# Nanobody variants against an FkbM-domain methyltransferase from Helicobacter

The target is the methyltransferase FkbM domain-containing protein from Helicobacter. Every structure and every verdict below was computed; no binding was measured. Residues are numbered sequentially along each chain, not by an antibody scheme.

Target: MKIDTDGFDFKVLRSARETLEMHKPCIYFEWDKFHLEAQNENVLSIFSFLGELGYEWAIIYDNFGNLLCTISTSDTQNLALLMKYTKISNCNIFYYDVLLFHSISDCEEYLRYKGV

Starting nanobody: QVQLQESGGGSVQAGGSLKLSCAASGRIYKIYIMGWFRQAPGQDREFVATIYYNGRTKYADSVKGRFTISRDNAKNTGYLQMNSLKPEDTAVYYCAADVSDIDDPDDFYDYWGQGTQVTVSS

Predicted starting complex, target first:
Amino acid sequence: MKIDTDGFDFKVLRSARETLEMHKPCIYFEWDKFHLEAQNENVLSIFSFLGELGYEWAIIYDNFGNLLCTISTSDTQNLALLMKYTKISNCNIFYYDVLLFHSISDCEEYLRYKGV
Amino acid sequence: QVQLQESGGGSVQAGGSLKLSCAASGRIYKIYIMGWFRQAPGQDREFVATIYYNGRTKYADSVKGRFTISRDNAKNTGYLQMNSLKPEDTAVYYCAADVSDIDDPDDFYDYWGQGTQVTVSS
Repeated sequence: MKIDTDGFDFKVLRSARETLEMHKPCIYFEWDKFHLEAQNENVLSIFSFLGELGYEWAIIYDNFGNLLCTISTSDTQNLALLMKYTKISNCNIFYYDVLLFHSISDCEEYLRYKGV
Repeated sequence: QVQLQESGGGSVQAGGSLKLSCAASGRIYKIYIMGWFRQAPGQDREFVATIYYNGRTKYADSVKGRFTISRDNAKNTGYLQMNSLKPEDTAVYYCAADVSDIDDPDDFYDYWGQGTQVTVSS
């Protein structure tokens, strides 16, 4: 399931709760503080929501398509630091792309495929 | 402390063009992000275009190829060139910016203009 931030992404995700619970699809979205706050969304709440549904792992890409890290959806402190990094005055990273898997084994298989 | 003022809105016939401006004033250190959003009556606010400090841009699919966002960092001003306008582009257009001020250059805050009406008649 691909979701971008220009189209009300988090409300779409929340409205799809039953689909997410039933099918447990891979999720991909743009994590852009500027756009999310323009839509009155809390920038961290989506990770709480997805974690509640069993999505425990996120793969983080920068806005140039480079794989930066993997992070637990419950790691709110480091997620907040990632978002804070986009506010460093000399940084060219203004948003992230986030890929989530419902199971750790799917996440590990994906990372092996990407050579990590 | 920081204010955004939109200008350039108005009425135009379909196929026409308008150029919106967003002038930022106040105690500005750096404008990191400038963006345009729009809202038609009875609808949610919609993303239009964003330009980042390094010149990277993003556009909503509905405006790609017709709208061009730009900025002049020396004037603290952003622009939205809107070509080939359609009646569905009718909305109030809001400028938004993520800005740090001179007294706190490491912290960024979001600011919004009051909006400017764009009306496209068929």

## Ala97Arg + Phe108Trp

Both residues sit in the binder's CDR3. In the starting design, Ala97 made only marginal contact with target Phe34, while Phe108 packed against target Lys87. The replacements put a long, charged side chain at 97 and a larger aromatic at 108.

The variant came out behind in the prediction, so the starting design remained the running best. The model gave no reliable placement for either new side chain. Added bulk may have been hard to fit, but the pair cannot be separated.

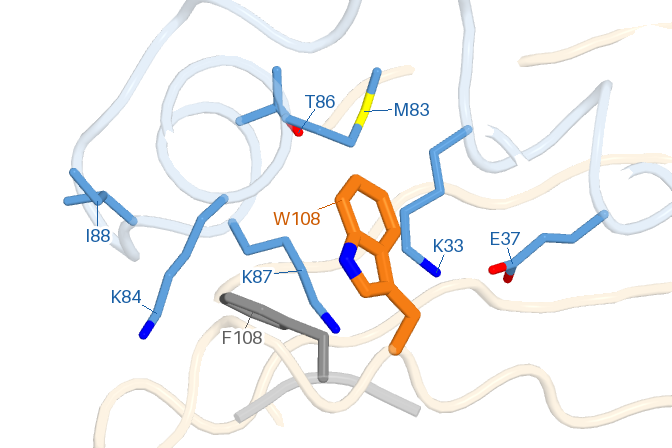
Close-up of Phe108Trp laid onto the earlier design's pose, with the old side chain in gray, the new one in orange and target residues, including Lys87 and Met83, in blue. Dashes in these pictures mark polar contacts in a single prediction; the text follows the consensus of the predictions, so the two can differ.

## Asp98Glu + Phe108Tyr

Asp98, also in CDR3, packed on target Phe34, and Phe108 on target Lys87. One replacement lengthened an acid; the other added a hydroxyl to an aromatic ring.

The variant came out level with the running best, which stayed in place. Glu98 kept Phe34 and formed a salt bridge with target Lys87, but also lay close to target Glu37, another acid. Tyr108 still packed on Lys87. The attraction and repulsion around Glu98 may have roughly cancelled.

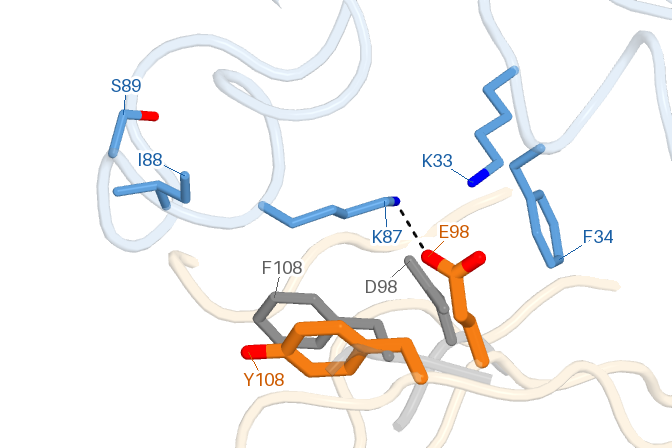
Close-up of Asp98Glu and Phe108Tyr, with target Phe34, Lys87 and Ser89 among the residues drawn.

## Ile33Val

Ile33, in CDR1, packed on target Phe34. Valine is also greasy and branched, but one carbon shorter.

This variant came out ahead in the prediction, and Val33 was carried forward. It still packed on Phe34. Elsewhere, binder Asn54 gained a hydrogen bond to target Asn92, while Asp98 lost its packing on Phe34. These mixed changes do not clearly explain the gain.

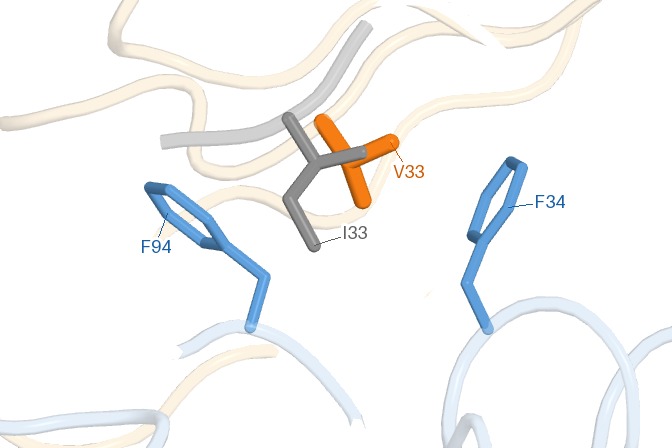
Close-up of Ile33Val beside target Phe34 and Phe94.

## Gly35Gln

Gly35, at the end of CDR1, has no side chain and only grazed target Phe34. Glutamine brought a long polar one.

The variant came out far behind in the prediction, and Gly35 was kept. No dependable pose emerged, so there are no new contacts to read. A likely reason is that the position has little room for a side chain.

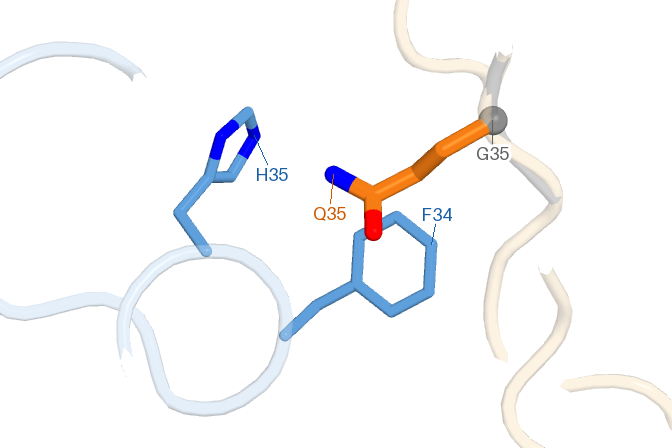
Close-up of Gly35Gln laid onto the earlier design's pose, near target Phe34 and His35.

## Tyr53Asp + Asp98Trp

Tyr53, in CDR2, packed on target Phe94. Asp98 now formed a salt bridge with target Lys33. The replacements placed an acid at 53 and removed one at 98.

Together they came out behind in the prediction, and neither was kept. Asp53 still touched Phe94, and Trp98 packed on Lys33 and Phe34. However, the salt bridge was gone, Asn54 lost its hydrogen bond to Asn92, and binder Asp61 came close to target Asp6, a like charge. Less favorable electrostatics may have contributed, without showing which replacement mattered more.

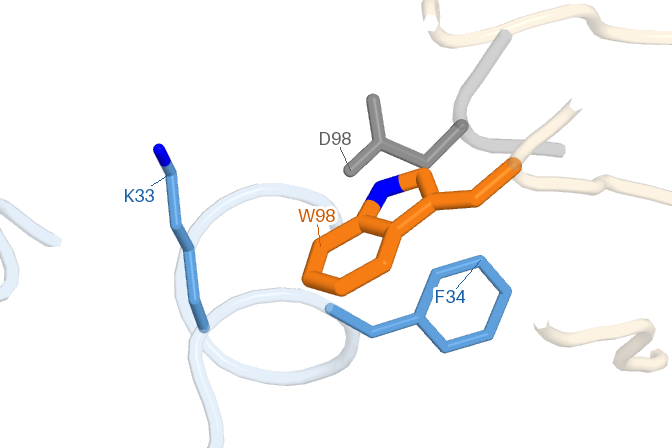
Close-up of Asp98Trp, with target Lys33 and Phe34.

## Tyr32Phe + Thr50Val

Tyr32, in CDR1, hydrogen-bonded to the backbone of target Thr86 and packed on Thr86, Lys87 and Phe94. Thr50, in CDR2, packed on target Phe34 and hydrogen-bonded to target His35. Each replacement removed a hydroxyl while leaving a side chain of similar size.

The prediction put this variant far behind, and the running best was unchanged. Neither new residue had a trustworthy placement. Loss of hydrogen-bonding ability is the plausible cause, though the two sites were not tested apart here.

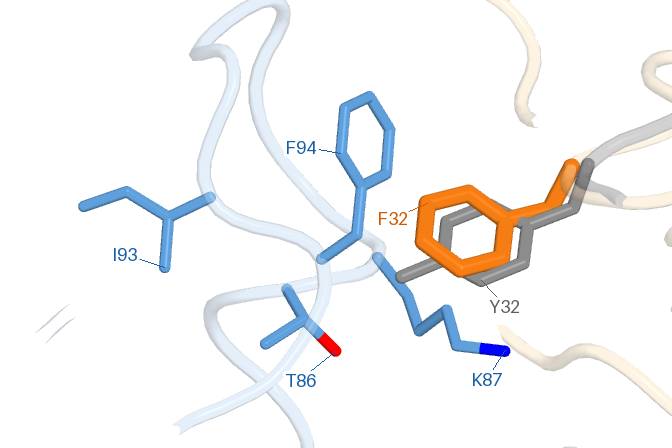
Close-up of Tyr32Phe, with target Thr86, Lys87, Ile93 and Phe94.

## Asn54Glu + Arg56Glu

Both positions lie in CDR2. Asn54 hydrogen-bonded to target Asn92 and packed on Phe94. Arg56 hydrogen-bonded to the backbone of target Asn63 and to Tyr95, packing on both residues. The replacements introduced two acids.

This variant also came out behind in the prediction and was dropped. Glu54 made no lasting contact with the target. Glu56 kept its hydrogen bond to and packing on Tyr95, but lost Asn63. Those missing contacts probably contributed, with the share of each replacement unknown.

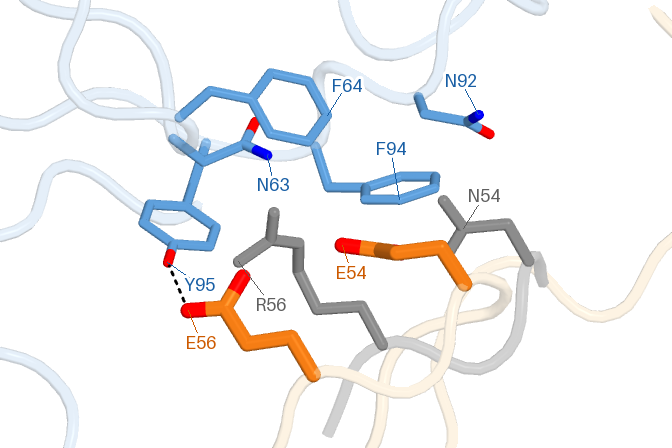
Close-up of Arg56Glu and Asn54Glu, with target Asn63, Asn92, Phe94 and Tyr95 among the residues drawn.

## Asp110Gly

Asp110, in CDR3, sat near target Glu37, placing two negative charges close together. Glycine removed both the charge and the side chain.

The result was level with the running best, and Asp110 stayed. Gly110 made no steady contact, while Asp98 moved close to Glu37. One unfavorable pairing may simply have replaced another.

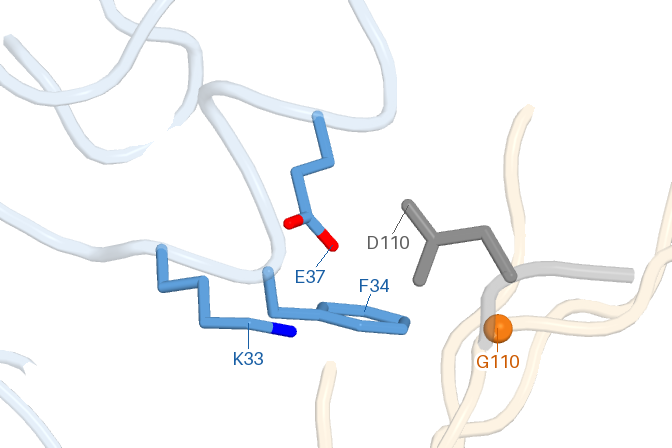
Close-up of Asp110Gly, with target Lys33, Phe34 and Glu37.

## Gly35Asn

Gly35 was tested again, still with only slight contact to target Phe34. Asparagine is polar like glutamine, but shorter.

It too came out far behind in the prediction, so glycine remained. Again no pose could be trusted. Lack of space for even a modest side chain would fit both results.

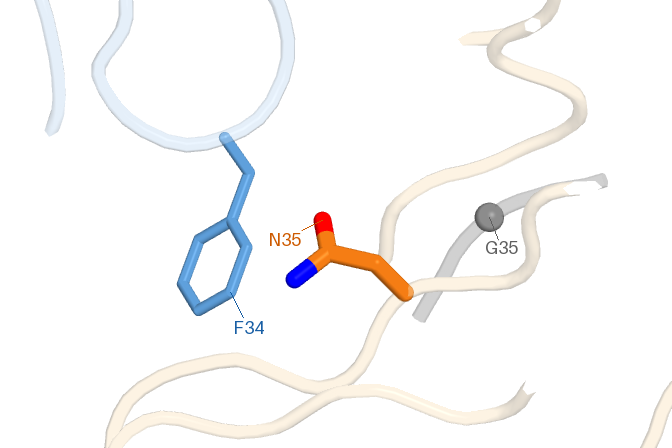
Close-up of Gly35Asn beside target Phe34.

## Tyr52Lys

Tyr52, in CDR2, hydrogen-bonded to target Asp32 and packed on target Phe94 and Tyr95. Lysine offered a positive charge near that acid, but no aromatic ring.

The variant came out far behind in the prediction and was not adopted. The model could not place Lys52 with confidence. The likely loss is the ring's packing against two target aromatics, which a charge would not replace.

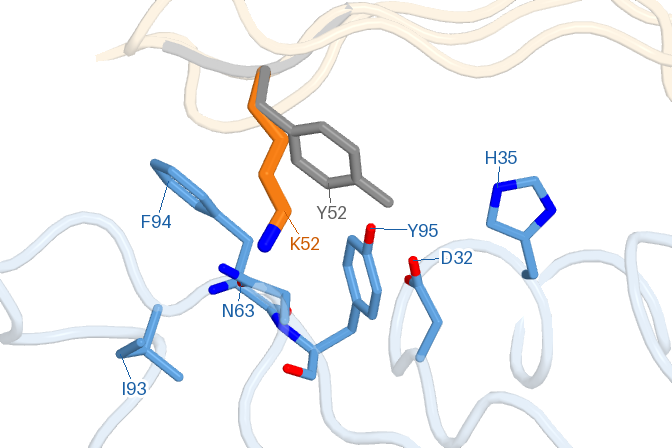
Close-up of Tyr52Lys laid onto the earlier design's pose, with target Asp32, Phe94 and Tyr95 among the residues drawn.

## Tyr52Asn

The same tyrosine, with the same contacts, was next replaced by asparagine: small, polar and uncharged.

Again the variant fell far behind in the prediction, and Tyr52 stayed. No reliable pose was found here either. Asparagine can hydrogen-bond, but like lysine it lacks an aromatic ring, so the same inference holds.

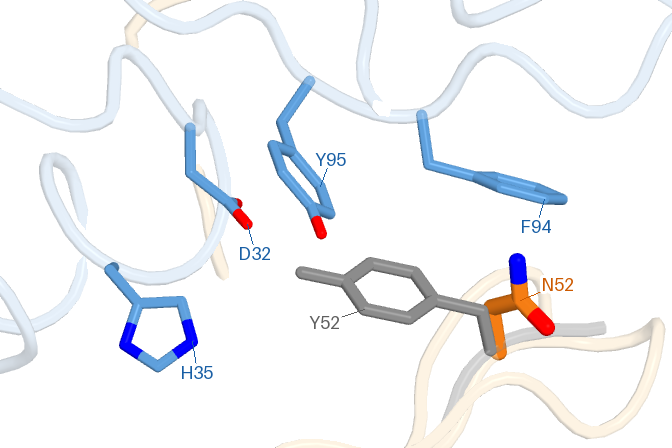
Close-up of Tyr52Asn laid onto the earlier design's pose, with target Asp32, His35, Phe94 and Tyr95.

## Thr50Ser

Thr50 packed on target Phe34 and hydrogen-bonded to target His35. Serine retains the hydroxyl but lacks threonine's methyl group.

This small replacement came out far behind in the prediction, leaving Thr50 in the running best. Ser50 still packed on Phe34, but the bond to His35 disappeared. Tyr52 also lost its packing on Tyr95, and Arg56 its hydrogen bond to the backbone of Asn63. The missing methyl may have left the hydroxyl less well held.

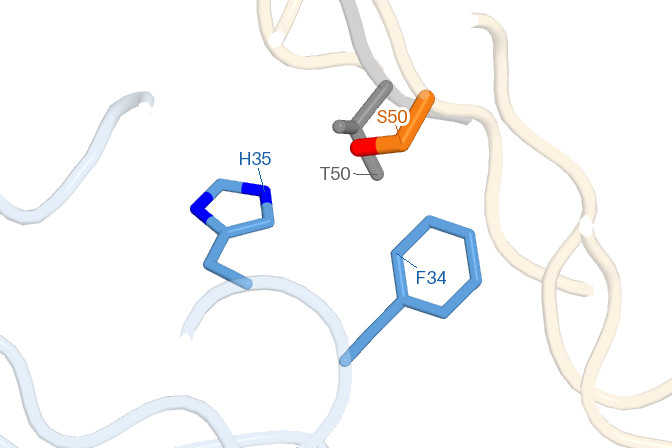
Close-up of Thr50Ser, with target Phe34 and His35.

## Tyr32Lys + Asp110Asn

Tyr32 hydrogen-bonded to the backbone of target Thr86 and packed on Thr86, Lys87 and Phe94. Asp110 still faced the like charge of target Glu37. The replacements gave 32 a flexible, positively charged chain and made 110 neutral but still polar.

The pair came out ahead in the prediction, and both were carried forward. Lys32 hydrogen-bonded to the backbone of Thr86, Ile88 and Cys91 and kept its packing on Phe94. Asn110 hydrogen-bonded to Glu37 and to the backbone of Phe34, packing on both.

Elsewhere, Arg45 gained a hydrogen bond to the backbone of Ala38, the backbone of Val99 one to Lys87, and Ser100 packing on Ser89. Asn54 lost its bond to Asn92, and Phe108 its packing on Lys87. Added polar contacts and relief of charge repulsion are likely contributors, but no variant isolated either replacement.

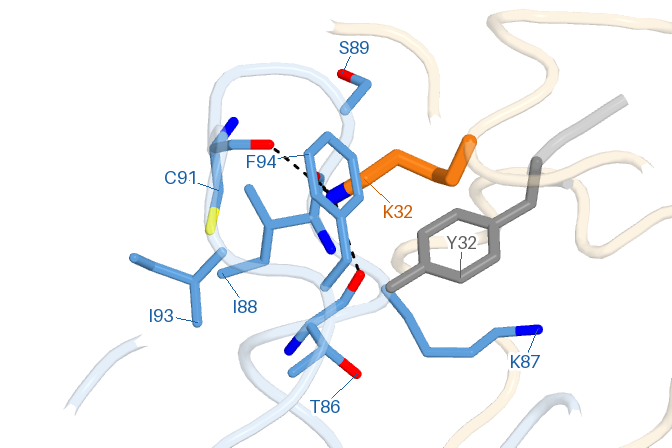
Close-up of Tyr32Lys, with target Thr86, Ile88, Cys91 and Phe94 among the residues drawn.

## Lys30Asp

Lys30, in CDR1, hydrogen-bonded to the backbone of target Ser89 and packed on that residue. Aspartate reversed the charge.

The variant came out level in the prediction, and Lys30 was retained. Asp30 hydrogen-bonded to Ser89 and to the backbone of Asn90. Either charge can apparently find a polar partner in this loop.

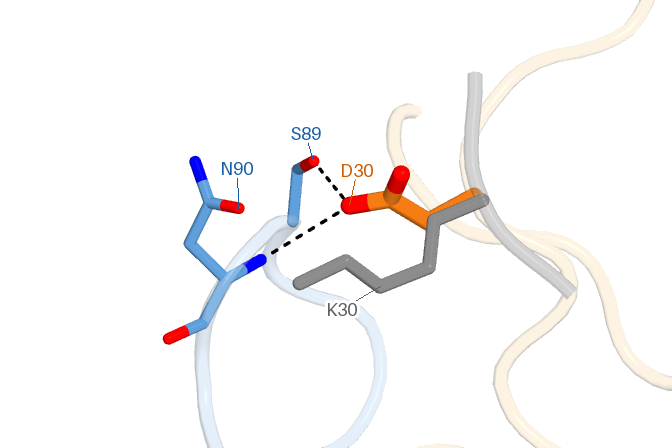
Close-up of Lys30Asp, with target Ser89 and Asn90.

## Lys30Arg

Here Lys30, with the same contacts to Ser89, gave way to arginine, preserving the positive charge.

Once more there was no meaningful difference, and the running best stood. Arg30 reproduced both the backbone hydrogen bond and the packing. Similar chemistry with similar contacts probably accounts for the tie.

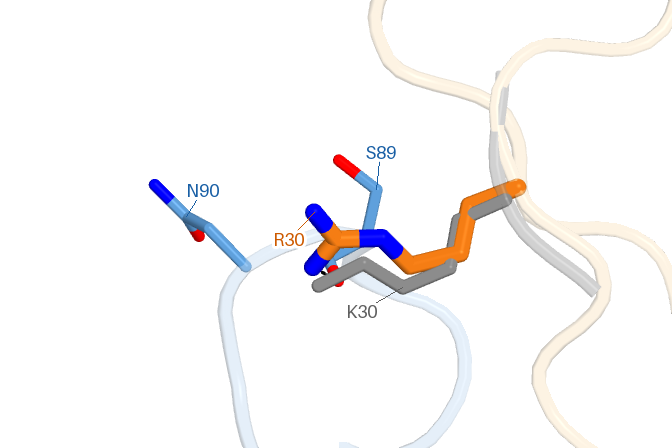
Close-up of Lys30Arg, with target Ser89 and Asn90.

## Gly35Leu + Phe108Tyr

Gly35 still only skimmed Phe34. Phe108 now packed on target Lys33, Val43, Met83 and Lys84. The replacements added a greasy side chain at 35 and a hydroxyl at 108.

The variant came out far behind in the prediction and was rejected. Leu35 packed on Phe34 and His35, but the whole pose shifted. Tyr108 packed on Lys87 and hydrogen-bonded to it through its own backbone. Phe37 and Thr50 lost their packing on Phe34, and Asp98 its salt bridge with Lys33. Bulk at 35 may have forced the shift, though Tyr108 could have contributed.

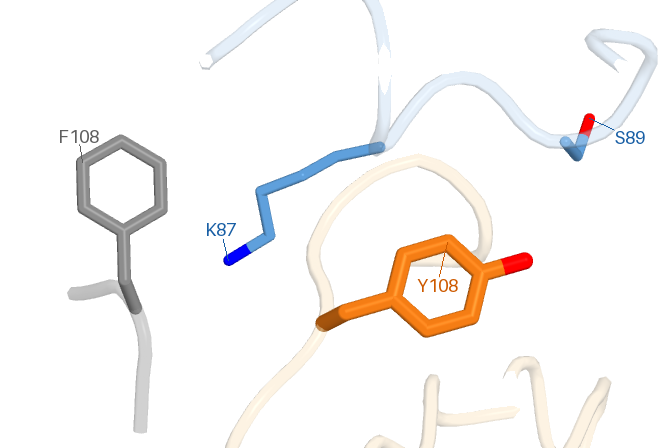
Close-up of Phe108Tyr, with the old binder laid onto the new pose and target Lys87 and Ser89 drawn.

## Arg56Gly

Arg56 hydrogen-bonded to the backbone of target Asn63 and to Tyr95, also packing on Tyr95. Glycine removed the entire side chain.

The variant came out behind in the prediction, so Arg56 was kept. Gly56 made no steady contact. Asp106 gained hydrogen bonds to Ser89 and its backbone, and Phe108 packed on Lys87. Against that, Lys32 lost the backbone of Cys91, while Asp98 and Val99 lost their links to Lys87. The gains apparently did not compensate for the lost arginine contacts.

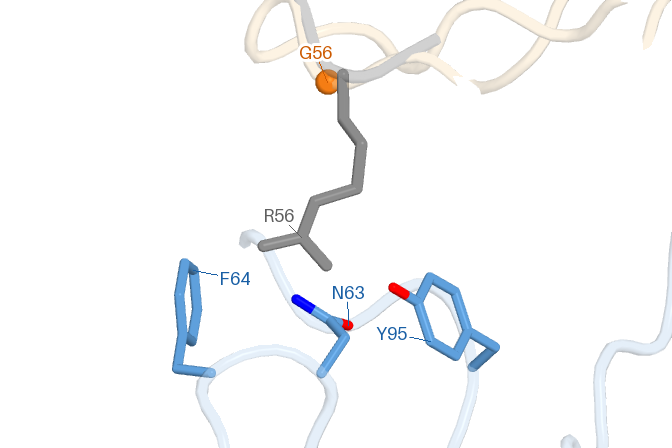
Close-up of Arg56Gly, with target Asn63, Phe64 and Tyr95.

## Thr50Leu + Phe108Tyr

Thr50 retained its packing on Phe34 and hydrogen bond to His35; Phe108 packed on Lys33, Val43, Met83 and Lys84. Leucine enlarged 50 and removed its hydroxyl, while tyrosine again replaced Phe108.

The prediction placed this variant far behind, and neither replacement was kept. Leu50 packed on Phe34 and His35 without the hydrogen bond. Tyr108 packed on Lys87 and Ser89, away from Phe108's former partners. Both changes may have mattered.

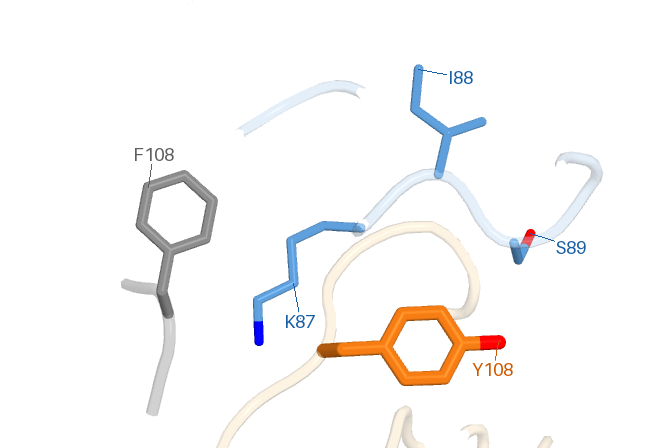
Close-up of Phe108Tyr, with the old binder laid onto the new pose and target Lys87, Ile88 and Ser89 drawn.

## The final design

The overall best was the starting nanobody with Ile33Val, Tyr32Lys and Asp110Asn. It came out far ahead of the start in the prediction, although its modelled interface carries only moderate confidence.

Final nanobody: QVQLQESGGGSVQAGGSLKLSCAASGRIYKIKVMGWFRQAPGQDREFVATIYYNGRTKYADSVKGRFTISRDNAKNTGYLQMNSLKPEDTAVYYCAADVSDIDDPDDFYNYWGQGTQVTVSS

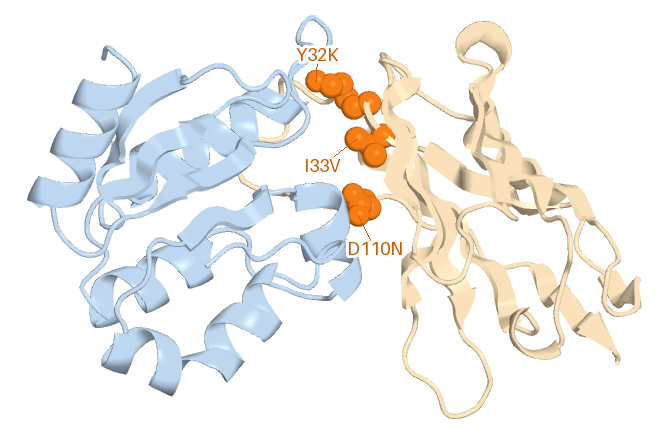
The whole final complex, with the target in pale blue, the binder in pale orange and the side chains that differ from the start as orange spheres.

## What this target wants from a binder

The predictions favor a compact center around target Phe34 and His35. Keep Gly35: three different side chains there all came with large losses, although leucine was tested alongside another change. Keep Thr50, since serine alone fell far behind, and valine and leucine did so in pairs. Its hydroxyl and methyl may both be needed. At 33, a small greasy residue works, with valine favored over isoleucine.

Around target Asp32, Phe94 and Tyr95, position 52 appears to need tyrosine's ring as well as its polar group. Arg56 is worth keeping for its reach to Asn63 and Tyr95. Lys58, never varied, forms modelled salt bridges with target Glu30 and Asp32.

Along the target's 86–91 stretch, a side chain at 32 that can hydrogen-bond is favored, and lysine was part of a winning pair. Position 30 tolerates either charge.

In CDR3, avoid an acid at 110 facing Glu37 when a neutral polar residue can bond there instead; asparagine's benefit was seen only together with Lys32. An acid at 98 suits nearby Lys33 and Lys87. Phe108 is the cautious choice, but its replacements were always tested with other changes, so its own importance remains uncertain.